# Designing a minibinder for a CapF C-terminal domain

A tryptophan sits on one strand of this binding site, offering both a broad aromatic face and a ring NH that can donate a hydrogen bond. It belongs to our target, a capsular polysaccharide assembling protein CapF C-terminal domain-containing protein from Chitinophagaceae.

Target sequence: MVSVTPVTEIGADARGTTHVFDNDRTGQLMVTYRVAGSVSGRHYHTGRSPHKNPERLVLMSGTAVINWLHIETKATGSCTATAPAIIEIQPLAWHEVVAQTDIAVLELNSLKDGRGDTFNMEGNALY

Starting 85-residue minibinder: GPPPTFTRADAEEFERAAREAVRRAPGNATYRRYHEDARAILAVVRRDGRLPADGRPDEDDPADYYTTSELIFMLEQVRQFLRQQ

Folding the sequences together gives this model.
Amino acid sequence: MVSVTPVTEIGADARGTTHVFDNDRTGQLMVTYRVAGSVSGRHYHTGRSPHKNPERLVLMSGTAVINWLHIETKATGSCTATAPAIIEIQPLAWHEVVAQTDIAVLELNSLKDGRGDTFNMEGNALY
Amino acid sequence: GPPPTFTRADAEEFERAAREAVRRAPGNATYRRYHEDARAILAVVRRDGRLPADGRPDEDDPADYYTTSELIFMLEQVRQFLRQQ
């Protein structure tokens, strides 16, 4: 339901590192910063928008834990993402993102991609 | 089927279990957060004699922040961790 894939490093020097990934999502994207100890998400989507099927996040800095539950099967899991990483979250996976450190995230979706398609674990619409 | 429930006994167990999970895995961010939440929830249950509400993500009261199903999920996560020993 949730996968974490390291972003490929293509170079490093005294200034730092460079990483690349292939991206096919266009239009508005979101940049999100969260402080250590915070929790984000606590919802699921049904994947009405292609940009929520799957939801794709690029963790740009820090470390996060993604805890998840599939709404229909009730399967659960947990995975850790260490930047730079791509996090993919499938439809019907209720998830929370726990910031282990301060984190920075590039969300490969617009705000509108979740409109009318964001639910709590009880199935109640959030927005 | 009947709706899920989260009782006062569950709130008491959640605080105990989360506290023990933190003791066994002190670097685990999930269990530290769950213990913080469990203490806040238990304090509200003891103060007001009420069970957690239906969850409003923008609410400032920790007892009202989670849905019943989310509280059950968190309790089960710490239970599973403790059972693995």

The binder's second helix meets target Val39, Arg42, Asn67, Glu96 and Gln100, while its third lies against target Trp94, Met121 and their neighbors. A loop between the helices also reaches the surface.

Every structure and outcome here is a prediction, with no binding experiment behind it. Each variant is built on the incumbent, the best design so far, and its mutations carry forward only if it wins.

## R33Y/F73E

R33Y/F73E is predicted to bind far worse than the starting design. Binder Arg33 normally hydrogen-bonds to the target's Gly37 backbone, while binder Phe73 nestles among target Asn67, Leu69, Thr76, Trp94 and Met121. The variant has no reliable placement, but a charge in that largely greasy patch is plausibly costly.

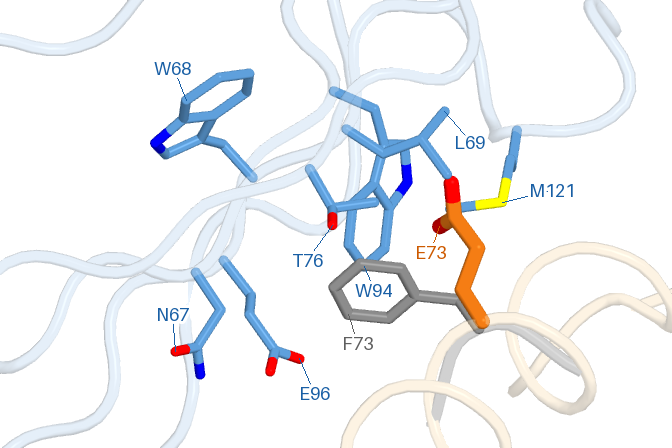
F73E overlaid on the earlier pose, with the old side chain gray, the new one orange, and target residues including Trp94 and Met121 blue. In every panel, a dashed line is a polar contact in that particular model; the text goes by what most predictions agree on, which may be fewer bonds.

## A29F/Y34F/Y66D/E70M

In the model, A29F/Y34F/Y66D/E70M performs much worse than the incumbent. Binder Tyr34, Tyr66 and Glu70 hydrogen-bond to target Glu96, Arg42 and Trp94, respectively. The mutations remove those bonding groups and add bulk beside target Gln100, any of which might explain why no clear complex emerges.

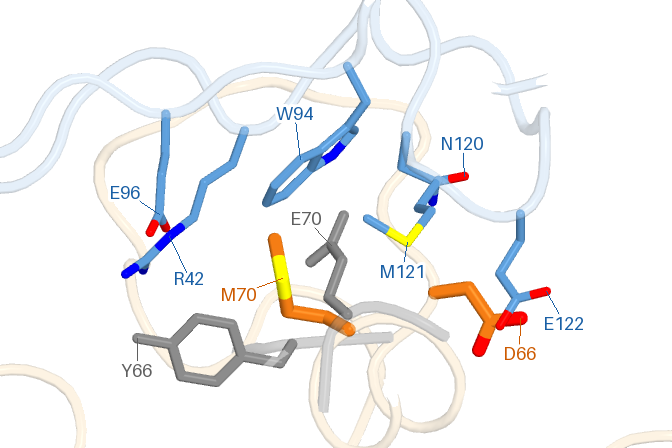
E70M and Y66D on the earlier pose, near target Arg42 and Trp94.

## F73R/Q80N

Swapped into the incumbent, F73R/Q80N severely impairs predicted binding. Binder Gln80 has no lasting target contact, so suspicion falls on trading the ring against target Trp94 and Met121 for a flexible, charged chain. The new geometry is uncertain.

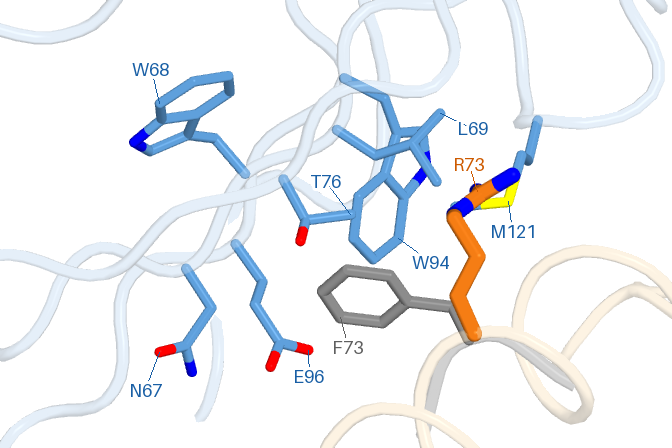
F73R on the earlier pose, among target Leu69, Trp94 and Met121.

## A29N/Y66H/E70Q/F73Y

A29N/Y66H/E70Q/F73Y is expected to weaken the complex greatly. Glutamine neutralizes binder Glu70, a hydrogen-bond partner of target Trp94 and the Met121 backbone, and tyrosine adds a hydroxyl to the neighboring binder ring. With further changes facing target Gln100 and Arg42, and no dependable structure, blame cannot be assigned.

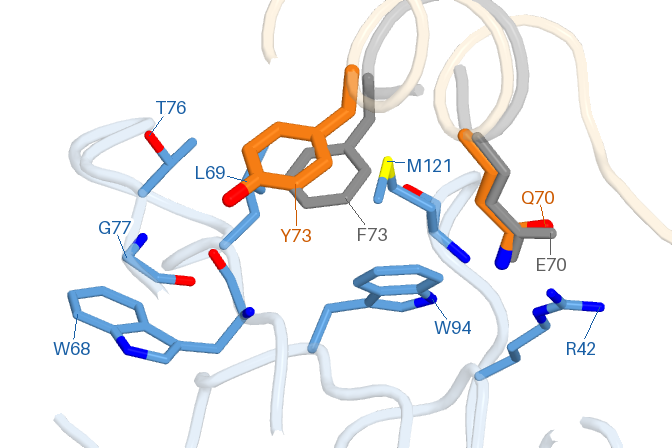
F73Y and E70Q on the earlier pose, beside target Leu69, Trp94 and Met121.

## T30I/T68P

The prediction marks T30I/T68P as strongly affinity-lowering. Isoleucine lacks the hydroxyl that binder Thr30 offers target Asn67, and proline constrains the start of the third helix, near target Glu122. Either could matter, though the model cannot place this variant securely.

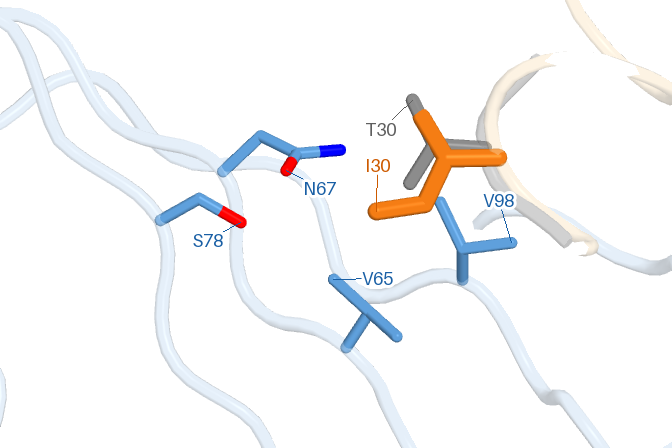
T30I on the earlier pose, near target Val65, Asn67 and Val98.

## R33F/F73W

The computed binding of R33F/F73W is far poorer than the incumbent's. Phenylalanine cannot reproduce binder Arg33's hydrogen bond to target Gly37, and tryptophan may be too large for the space beside target Trp94. The new contacts remain unresolved.

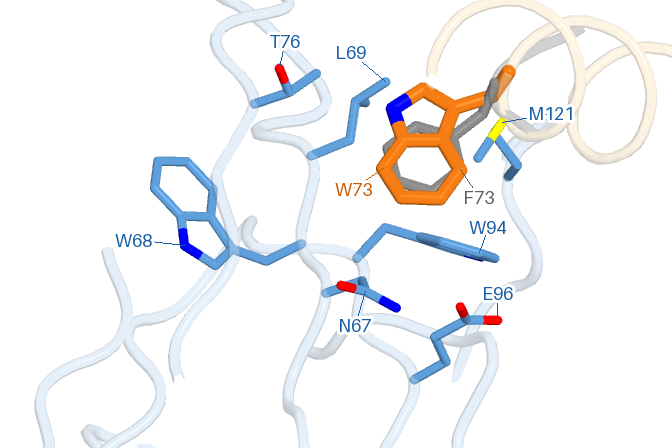
F73W among target Leu69, Trp94 and Met121.

## A29I/T30V

Against the target, A29I/T30V is modelled to fare much worse. Binder Ala29 rests against target Gln100, where isoleucine might crowd. Valine keeps threonine's shape but cannot hydrogen-bond to target Asn67. No trustworthy pose distinguishes these explanations.

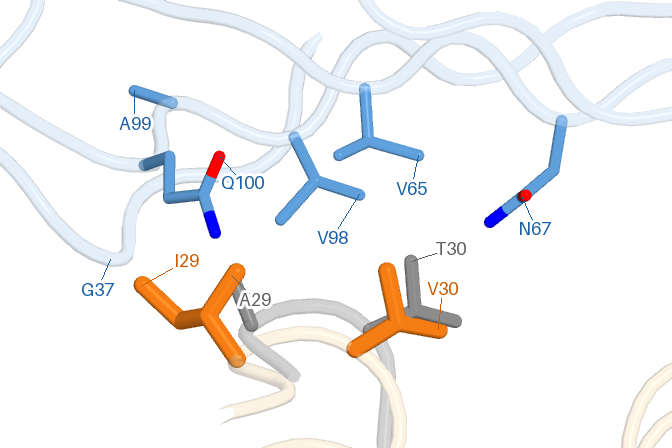
A29I and T30V near target Asn67, Val98 and Gln100.

## D64N/T68A

Introducing D64N/T68A boosts predicted binding, making this the new incumbent. Binder position 64 makes no regular target contact before or after, and position 68 only grazes target Glu122 either way. The contacts do not explain the gain.

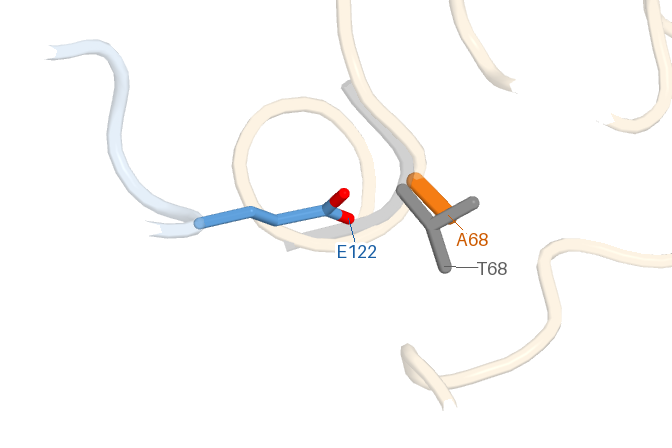
T68A beside target Glu122.

## V45I/R56N/Q77H/Q80R

V45I/R56N/Q77H/Q80R is expected to strengthen the complex, and all four mutations carry forward. Binder Gln77 brushes target Thr76; its histidine replacement instead skims target Asn67 and Ser78, while binder Arg80 now just reaches Thr76. Binder positions 45 and 56 still lack steady contacts.

Elsewhere, the backbone of binder Ala29 gains a hydrogen bond to target Gln100, and binder Pro57 settles back against target Leu126. The binder may be seated better, though no single mutation can claim credit.

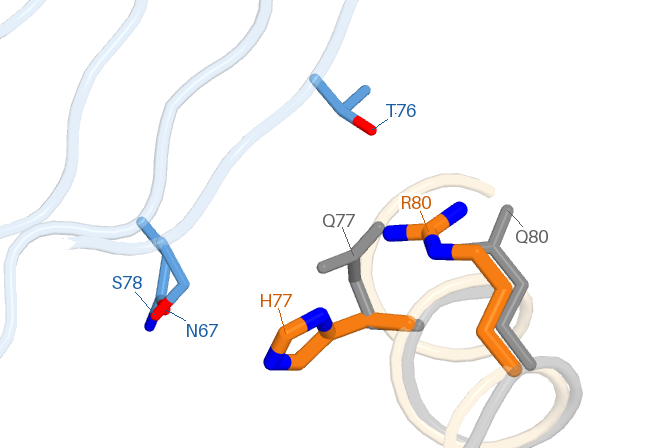
Q77H and Q80R near target Asn67, Thr76 and Ser78.

## T67Y/E70F

T67Y/E70F comes out as sharply lowering predicted affinity. Binder Thr67 lies against target Asn120 and Glu122, while binder Glu70 bonds to target Trp94 and Met121. No convincing pose survives, perhaps because the rings add bulk while sacrificing the carboxylate's hydrogen bonds.

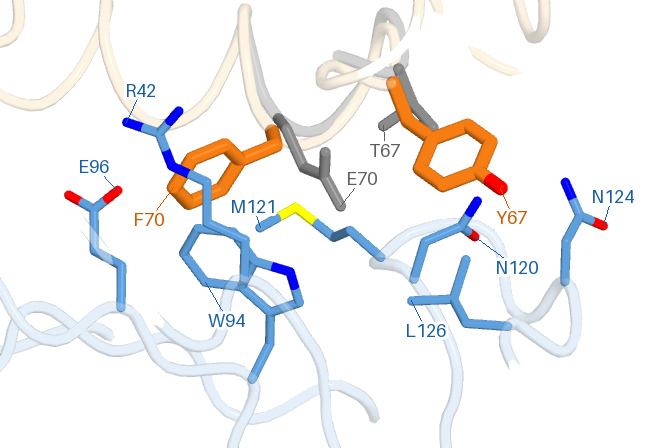
E70F and T67Y on the earlier pose, near target Trp94, Asn120 and Met121.

## D54N

D54N is predicted to bind better and becomes the incumbent. In the binder's loop, Asp54 only brushes target Asn124. With asparagine there, the backbones of both binder Asn54 and Gly55 hydrogen-bond to target Asn120. This lone mutation earns the credit, and because the new bonds use the backbone, removing the charge probably helps by letting the loop settle differently.

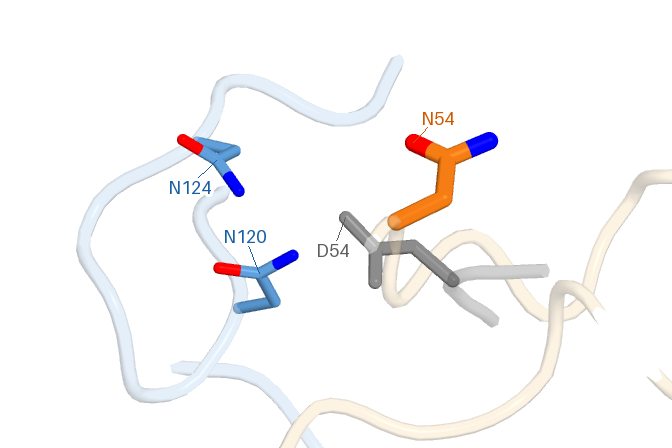
D54N with target Asn120 and Asn124.

## G27Q/E70L

G27Q/E70L performs far worse than the incumbent in the model. Binder Leu70 leans on target Arg42 and Trp94, but glutamate's hydrogen bonds to target Trp94 and the Met121 backbone disappear. Binder position 27 trades its backbone bond to target Gln100 for a glancing touch.

The binder's loop also loosens: Gly55 and Thr67 lose target Asn120, and Pro57 loses target Leu126. Greasy contact seems a poor substitute for directional hydrogen bonds here, although both mutations may contribute.

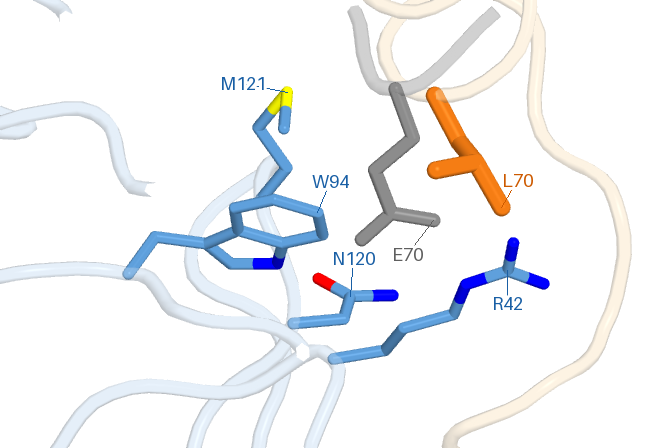
E70L near target Arg42, Trp94 and Met121.

## A29F/T30Y/Y66F/H77L

Placed in the incumbent, A29F/T30Y/Y66F/H77L badly impairs computed binding. Large rings replace small residues facing target Gln100 and Asn67, plausibly crowding the second helix. The binder also loses a hydroxyl near target Arg42 and a histidine now resting on target Asn67. Where it would sit is unclear.

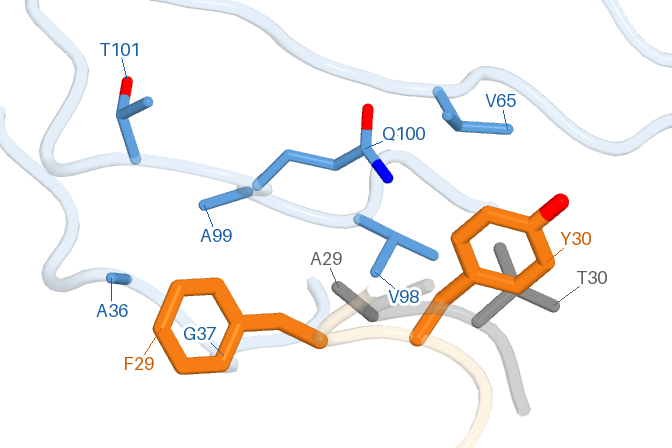
A29F and T30Y near target Val65, Val98 and Gln100.

## P57M/F73Q

P57M/F73Q is expected to leave the complex much weaker. Binder Pro57 holds a rigid ring against target Leu126, and binder Phe73 covers the patch around target Trp94. Flexible replacements may fit both surfaces poorly, though the model settles on no firm arrangement.

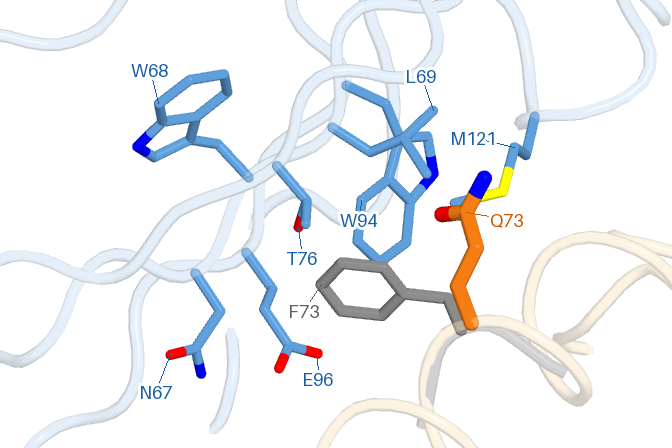
F73Q on the earlier pose, among target Trp68, Leu69 and Trp94.

## N56D/M74I

The prediction classes N56D/M74I as heavily affinity-lowering. In the incumbent, binder Asn56 now lies against target Leu126, and binder Met74 grazes target Arg42. A charge beside leucine or a beta-branched residue within the helix could hurt, but there is no reliable structure to check.

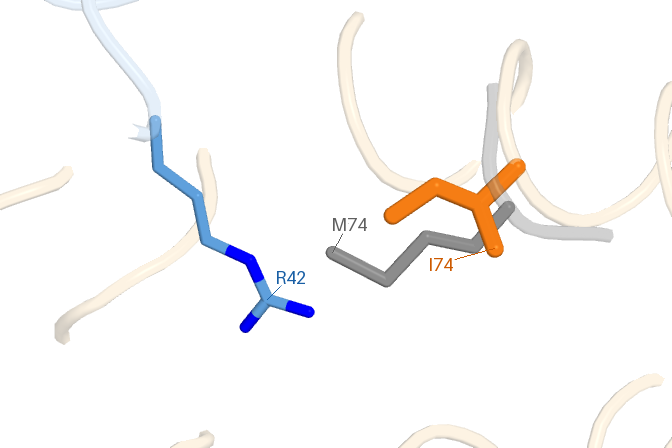
M74I on the earlier pose, beside target Arg42.

## A68Y/S69K/E70W/H77Y

Modelled binding for A68Y/S69K/E70W/H77Y falls far below the incumbent's. Binder Ala68 and Ser69 hydrogen-bond to target Glu122, binder Glu70 holds target Trp94 and Met121, and binder His77 meets target Asn67. Every replacement is larger, so crowding may be why the variant finds no definite position.

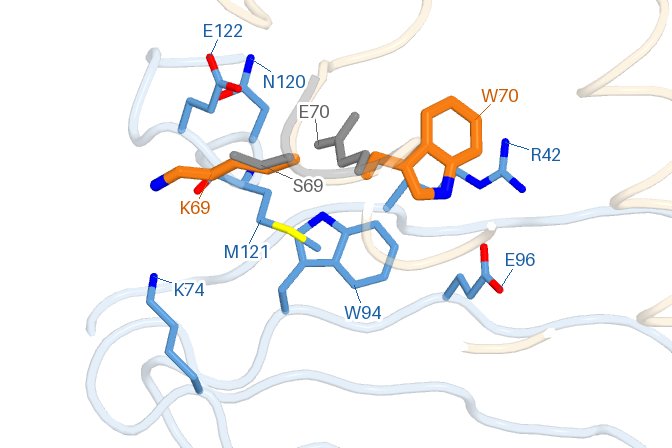
E70W and S69K on the earlier pose, near target Trp94, Met121 and Glu122.

## R33K/F73L

R33K/F73L is predicted to perform much worse than the incumbent. Lysine preserves binder Arg33's charge beside target Val39, and leucine keeps the residue facing target Trp94 hydrophobic. Yet the pose becomes uncertain, suggesting that shape matters at one or both positions.

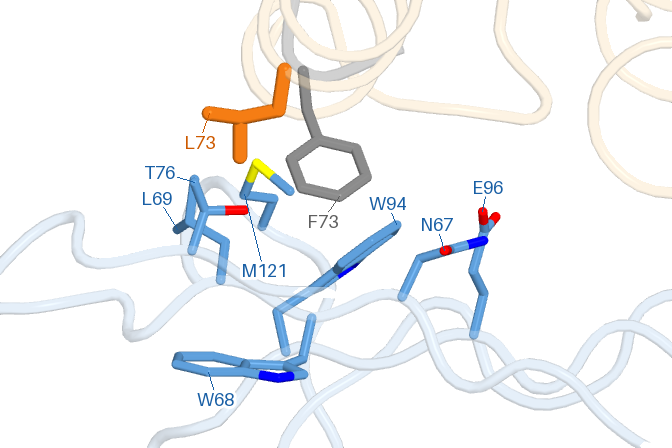
F73L on the earlier pose, among target Leu69, Trp94 and Met121.

## E59S/Y65R

Swapping in E59S/Y65R improves predicted binding, and both mutations stay. Neither binder loop position touches the target consistently, before or after. Binder Pro57 does gain contact with target Arg42, so the benefit may come indirectly through the loop's shape.

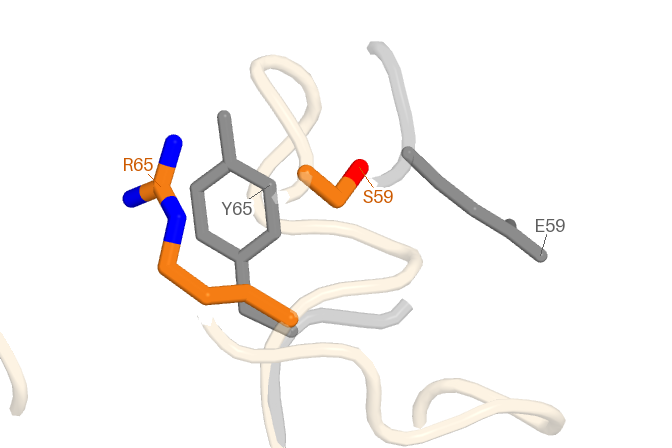
E59S and Y65R, with no target residue close enough to draw.

## What this target wants

The best design carries V45I/D54N/R56N/E59S/D64N/Y65R/T68A/Q77H/Q80R. It is predicted to bind far better than the start, with a confidently modelled interface.

Final sequence: GPPPTFTRADAEEFERAAREAVRRAPGNATYRRYHEDARAILAVIRRDGRLPANGNPDSDDPANRYTASELIFMLEHVRRFLRQQ

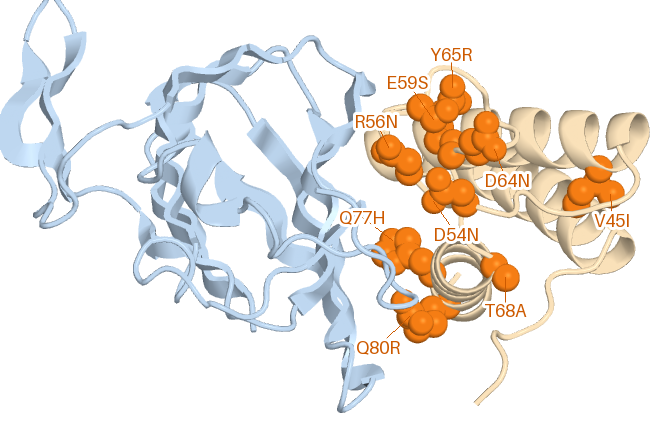
The final complex, with the target pale blue, the binder pale orange and side chains that differ from the start as orange spheres.

The predictions favor phenylalanine at binder position 73, covering target Leu69, Trp94 and Met121, and glutamate at 70, accepting hydrogen bonds from target Trp94 and the Met121 backbone. Every variant replacing either fares far worse, though always alongside other mutations. Small residues at binder positions 68 and 69 suit the close approach to target Glu122.

Along the second helix, the favored binder keeps a small Ala29 against target Gln100, Thr30's hydroxyl for target Asn67, Arg33 over target Val39, Tyr34 bonded to target Glu96, and Asp37 in a salt bridge with target Arg42.

The predictions argue against adding bulk to this core or stripping out its hydrogen bonds. They favor preserving it and adjusting the edges, most clearly with a neutral asparagine at binder position 54, where the loop's backbone can engage target Asn120.